# Mutating a nanobody against a Seleniivibrio nucleotidyltransferase family protein

The target, a nucleotidyltransferase family protein from Seleniivibrio: MRFGLKEETIKAINSVFASYPQIEKAVIFGSRAKGNYREGSDIDICLFGNIDFVLLQNIEISLDALNLPYTIDLVVYDNIQNDELKEHVERVGVSFNITY

The starting nanobody: QVQLQESGGGLVQAGGSLRLSCAASGSGVTFSNMGWYRQAPGKEREFVAGIGRNGVPDYADSVKGRFTISRDNDTVYLQMNSLKPEDTAVYYCAALVRFRGRSPVAEIYWGQGTQVTVSS

Structure prediction before any mutation:
Amino acid sequence: MRFGLKEETIKAINSVFASYPQIEKAVIFGSRAKGNYREGSDIDICLFGNIDFVLLQNIEISLDALNLPYTIDLVVYDNIQNDELKEHVERVGVSFNITY
Amino acid sequence: QVQLQESGGGLVQAGGSLRLSCAASGSGVTFSNMGWYRQAPGKEREFVAGIGRNGVPDYADSVKGRFTISRDNDTVYLQMNSLKPEDTAVYYCAALVRFRGRSPVAEIYWGQGTQVTVSS
């Protein structure tokens, strides 16, 4: 178990990310990266790469098809305008995938 | 039933401003990404601006710096400033809808569109 998630859940999410070569890196942040999550906490993931809104929608549709019992919140790093969120991702973020 | 209701379109002179609104409603669903697309006569529908539940926006290059998207729950707004005749189009609200606890697929739903006309 990593980030309070079963390895099969992590593997399933990363299989979706692997099908999108535009994703250069995926980083988990928020409570699951800090270790202060609850059972129902969201999975907060920051994506790096050349990811426009249409592509982001396709990624979300692919994740939804996994039918996991979690809310997965995606942000694209280059679109983050809030400096505190950007600093949080940089400071707290942990690599969620290993093959891009 | 999922419904997207656009409002705020109209006729405006070049350099003017309009604010579009889209209210999404439906039972048993979650609205994920919401945004605006537009279609000018004889052209394909194109992305304008989008915003997720986390409030992080994205914009087409042609509108960056002039348009601002914002969101309050399941209502999305598009503030359009410094309008140009090239912005004339039917503007469509779109939302990615997820059905709670159900497989297989999130779907994109569309509003009926609202006309924006920018005169010179």

The site spans a helical face of the target, carrying F53, Q57, E60, I61 and D64, and a neighbouring strand and loop region around V75, N79 and Q81. The binder's CDR1 and framework meet the F53 end of the helix, CDR3 lies toward D64, and CDR2 reaches the strand. Numbering is sequential along each chain, rather than by an antibody scheme.

All structures and outcomes here are computed, and none has been measured. Each round mutates the best design so far, the parent.

## Round 1: S103R

With S103R, the binder is predicted to perform like the parent. This CDR3 serine only grazes the target's N67. Arginine rests against that loop residue without evident benefit, so serine stays.

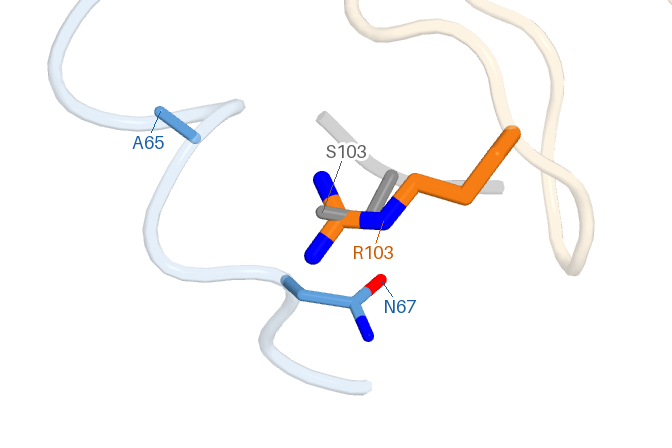
S103R beside target A65 and N67, with the old side chain gray, the new one orange and target residues blue. Here and below, any dashes link polar atoms that lie close in one sampled model; only those that persist from model to model count as bonds in the text.

## Round 2: I108R

I108R is expected to weaken binding. The CDR3 isoleucine lightly touches target Q57, and the arginine variant has no reliable pose. A long, charged side chain may be awkward beside this helix, and isoleucine is kept.

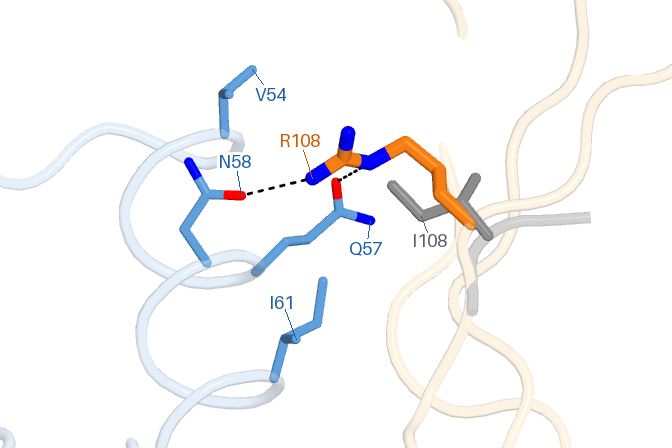
I108R with target V54, Q57, N58 and I61.

## Round 3: I51Y

Under I51Y, the modelled interaction is disfavoured. The CDR2 isoleucine makes only glancing contact with target F53, and tyrosine yields no dependable complex. Position 51 usually faces into a nanobody's core, so the ring may disturb the loop's support. The parent stands.

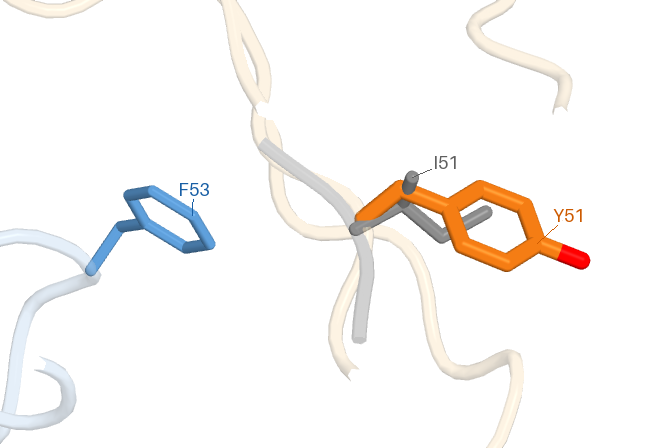
I51Y with target F53.

## Round 4: L96I

With L96I, the predicted complex seems much more loosely bound. Leucine in CDR3 lies against target E60 and I61, whereas its isomer leaves the pose uncertain. Branching next to the backbone perhaps fits badly here, and leucine remains.

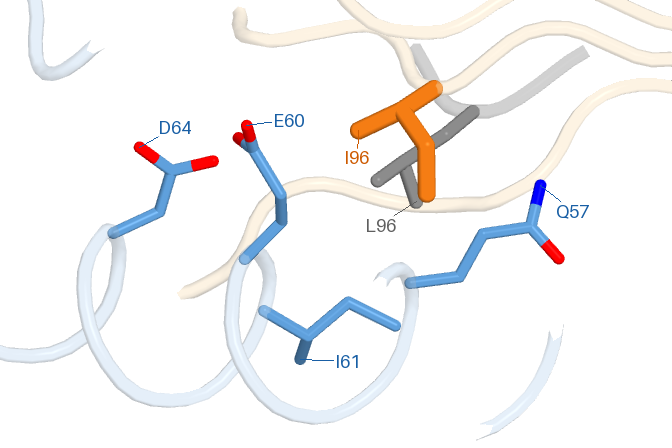
L96I with target Q57, E60, I61 and D64.

## Round 5: N33L

N33L is predicted to outperform the parent by a wide margin. The CDR1 asparagine touches only target F53, while leucine also reaches L56, Q57 and E60. It probably suits the greasy surface formed by F53, L56 and the carbon stems of the two polar residues, which an amide covers poorly. This becomes the parent.

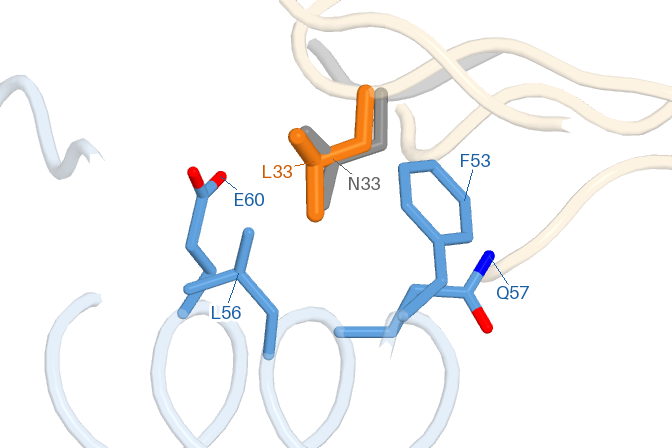
N33L with target F53, L56, Q57 and E60.

## Round 6: S103E

I expect S103E to leave binding about unchanged. In this parent, neither serine nor glutamate holds a lasting target contact, although binder I108 settles against target Q57 in the variant. Tolerance of either charge suggests an exposed position. The mutation is not kept.

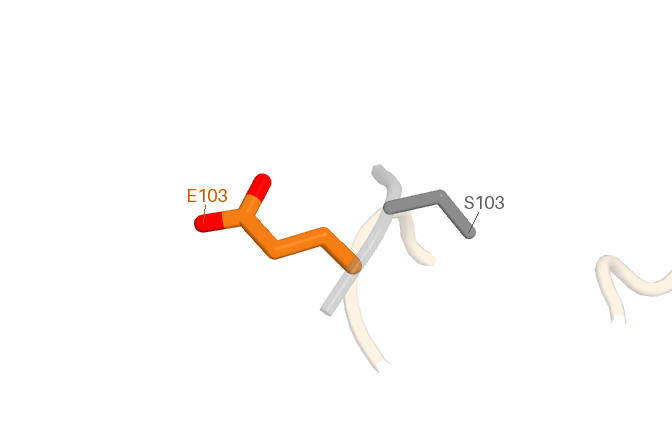
S103E, with no target residue near enough to draw.

## Round 7: L33A

Under L33A, the computed interaction is strongly disfavoured. Leucine spans target F53, L56, Q57 and E60, and with alanine no convincing pose emerges. A methyl group is presumably too short to fill that space, so leucine stays.

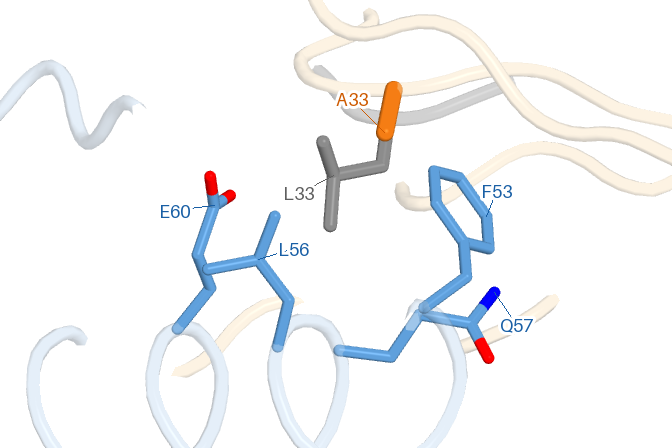
L33A, laid onto the parent's pose, with target F53, L56, Q57 and E60.

## Round 8: G50Y

With G50Y, the modelled complex seems far looser. This CDR2 glycine just brushes target F53, and the tyrosine variant cannot be placed with confidence. Having no side chain likely leaves room for the target's ring, and glycine is retained.

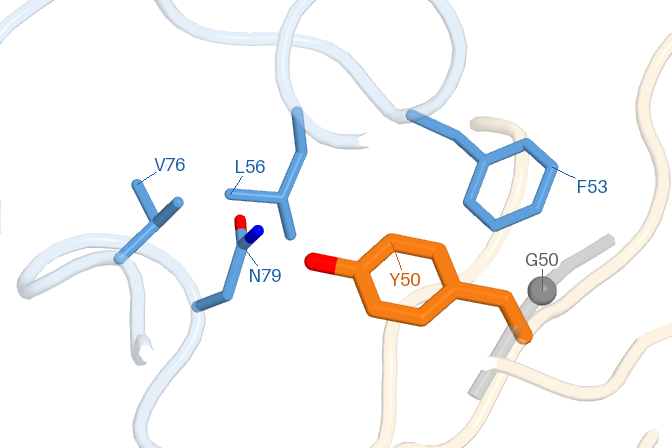
G50Y with target F53, L56, V76 and N79.

## Round 9: M34V+A106Y

M34V+A106Y is predicted to fall far below the parent. CDR1 position 34 skims target F53 with either side chain. In CDR3, alanine touches target D64 and hydrogen-bonds to it through the backbone. Tyrosine spreads over E60, I61 and D64 but loses that bond. The lost bond or altered core packing at 34 could be responsible, and both mutations are dropped.

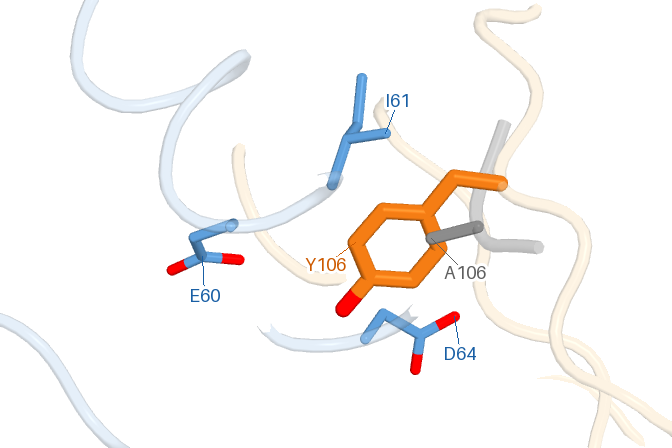
A106Y with target E60, I61 and D64.

## Round 10: N54L

N54L is expected to strengthen binding. The CDR2 asparagine touches target V75 and hydrogen-bonds to the backbone of L74. Leucine gives up the bond but contacts F29, D73 and V75, while binder R53 gains salt bridges to target D42 and D73. Nonpolar burial and the new charge pairs plausibly outweigh the loss. This is the new parent.

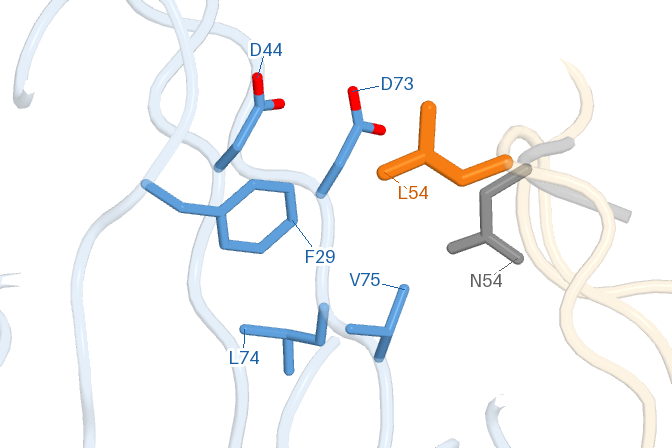
N54L with target F29, D44, D73, L74 and V75.

## Round 11: L96F

Under L96F, the predicted interaction is disfavoured. Phenylalanine lies against target E60 and I61 just as leucine does, so the contacts do not explain the decline. Taken with L96I, it suggests a preference for leucine's shape, which is kept.

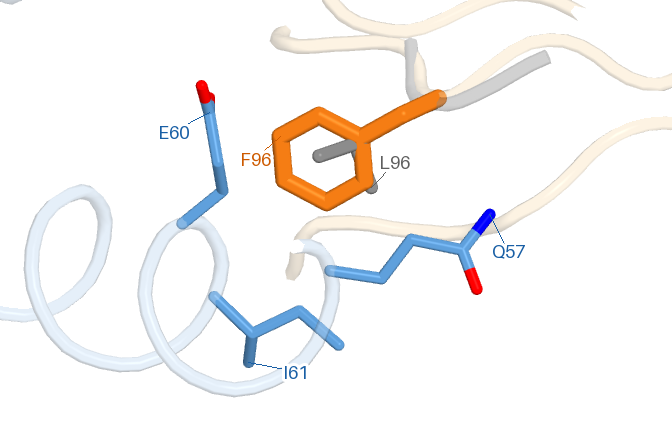
L96F with target Q57, E60 and I61.

## Round 12: L33P+D58N

With L33P+D58N, the computed complex seems much less tightly bound. Proline keeps target F53 and Q57 but loses L56 and E60. In CDR2, asparagine still touches target F53, but lacks aspartate's hydrogen bond to that residue's backbone and its contact with N79.

Binder S32 and L96 also let go of target E60, though binder P104 picks up target N67. The grip on the helix appears to erode, but either mutation could be the cause. Neither is kept.

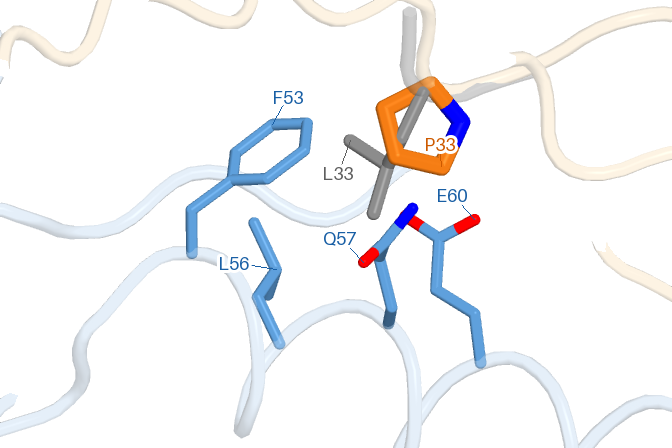
L33P with target F53, L56, Q57 and E60.

## Round 13: V56L

V56L is predicted to underperform the parent badly. The CDR2 valine sits against target V75, N79 and I80, and leucine trades N79 for L85. Binder L54 meanwhile loses target F29 and D73, suggesting that the extra bulk shifts the loop. Valine stays.

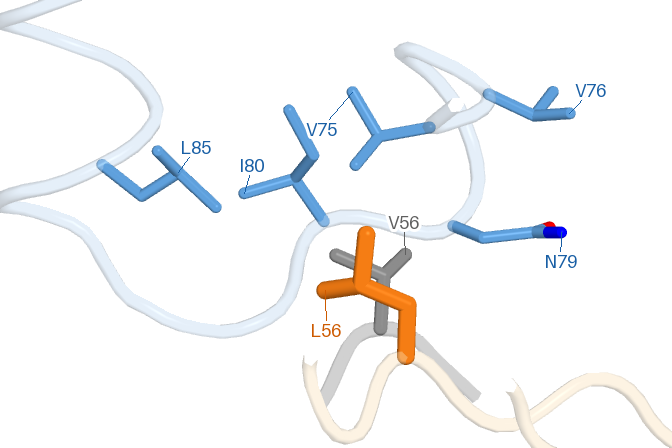
V56L with target V75, V76, N79, I80 and L85.

## Round 14: I108V

I expect I108V to leave binding much as it is. Isoleucine now rests on target Q57, while the shorter valine scarcely reaches it. That contact seems to contribute little, and the parent is unchanged.

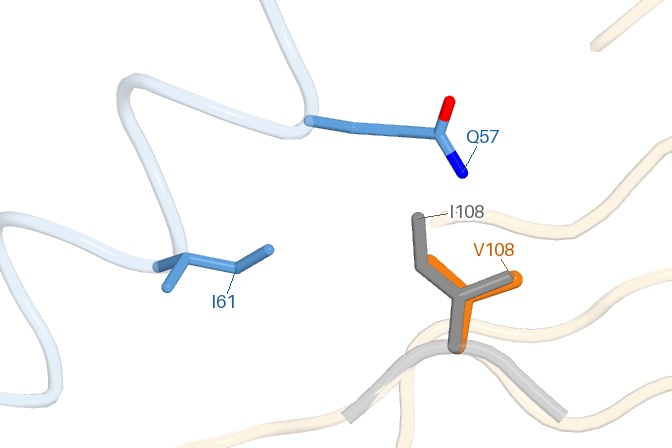
I108V with target Q57 and I61.

## Round 15: V56I+A106L

Under V56I+A106L, the modelled interaction is heavily disfavoured. Isoleucine keeps valine's partners and adds target L85. Leucine at 106 adds target E60 and I61 while preserving the backbone bond to D64, and binder L96 gains target Q57.

However, binder L54 loses target F29, as it did with V56L, and binder P57 loses target Q81. Crowding may displace CDR2, though the two mutations cannot be separated. Both are discarded.

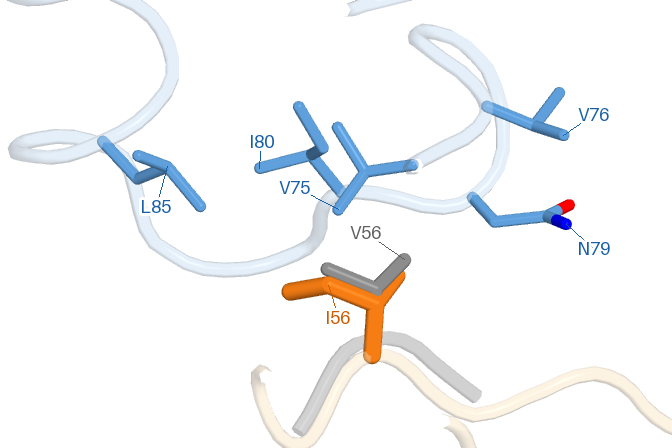
V56I with target V75, V76, N79, I80 and L85.

## Round 16: S32I+P104G

With S32I+P104G, the predicted complex seems more tightly bound. In CDR1, isoleucine replaces serine's hydrogen bond to target E60 with packing, while binder L33 loses that residue. In CDR3, proline hardly touches target D64 and N67, whereas glycine's backbone hydrogen-bonds to both the backbone and side chain of D64.

Binder R98 also gains hydrogen bonds to the backbone of target L68 and Y70, and binder L54 reaches target D44. Glycine offers flexibility and an amide hydrogen that proline lacks, which may help CDR3 settle, but neither mutation is tested alone. Both are carried forward.

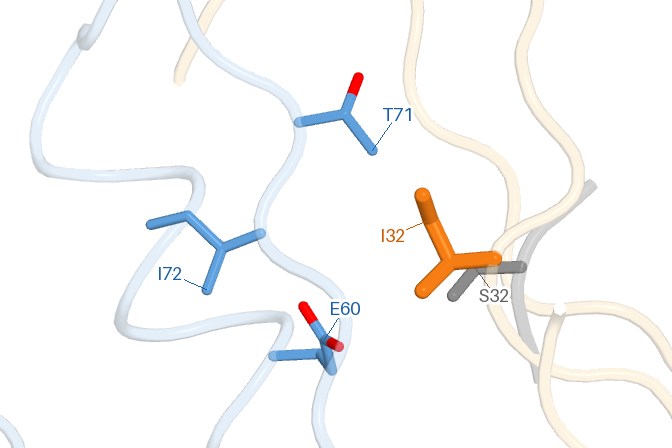
S32I with target E60, T71 and I72.

## Round 17: L33I+V105I

L33I+V105I is predicted to underperform the parent. Isoleucine at 33 keeps target F53, L56 and Q57, but at 105 it loses valine's backbone hydrogen bond to target D64. Binder R98, S103 and G104 also lose bonds to the target's Y70 backbone, N67 and D64 backbone, respectively. A disturbed CDR3 is a plausible cause, though position 33 may contribute. The parent stands.

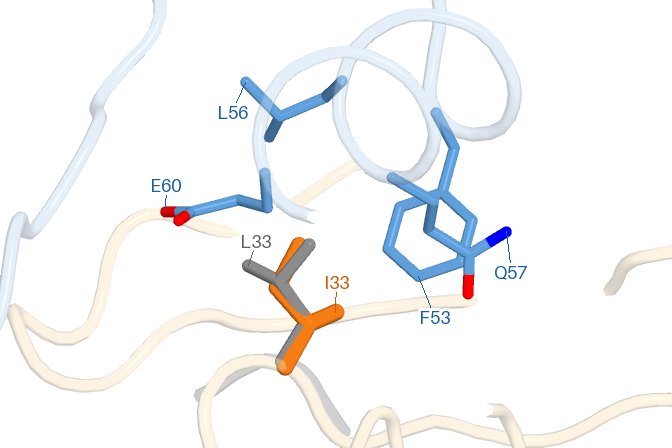
L33I with target F53, L56, Q57 and E60.

## The final design

The best design carries S32I+N33L+N54L+P104G and is predicted to bind far better than the starting nanobody, with a confidently modelled interface.

Its sequence: QVQLQESGGGLVQAGGSLRLSCAASGSGVTFILMGWYRQAPGKEREFVAGIGRLGVPDYADSVKGRFTISRDNDTVYLQMNSLKPEDTAVYYCAALVRFRGRSGVAEIYWGQGTQVTVSS

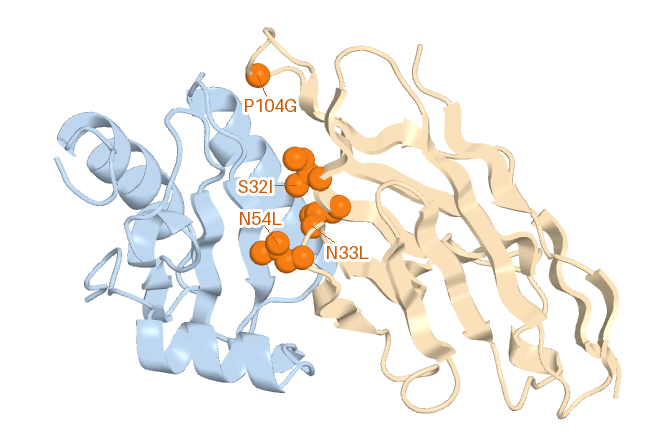
The final complex, with the target pale blue, the binder pale orange and side chains that differ from the start as orange spheres.

## What this target wants

The predictions favour leucine at three binder positions: 33 on the patch around target F53 and L56, 54 against F29 and V75, and 96 against E60 and I61. Around the first, binder F47 and D58 hold target F53, and binder Y37 hydrogen-bonds to Q57.

The acidic parts of the site are met by arginines, with binder R53 pairing with target D42 and D73, and binder R98 with D64. The backbone of binder residues 104 to 106 also hydrogen-bonds to target D64, in an arrangement favoured when G104 and I32 are introduced together.

Extra contacts alone do not make a better prediction. The models favour keeping binder G50, I51 and the compact V56, and avoiding alanine at 33, isoleucine or phenylalanine at 96, and arginine at 108. Bulk at 106 is suspect, though tried only alongside other mutations. Position 103 tolerates either charge and 108 accepts valine, with no predicted gain.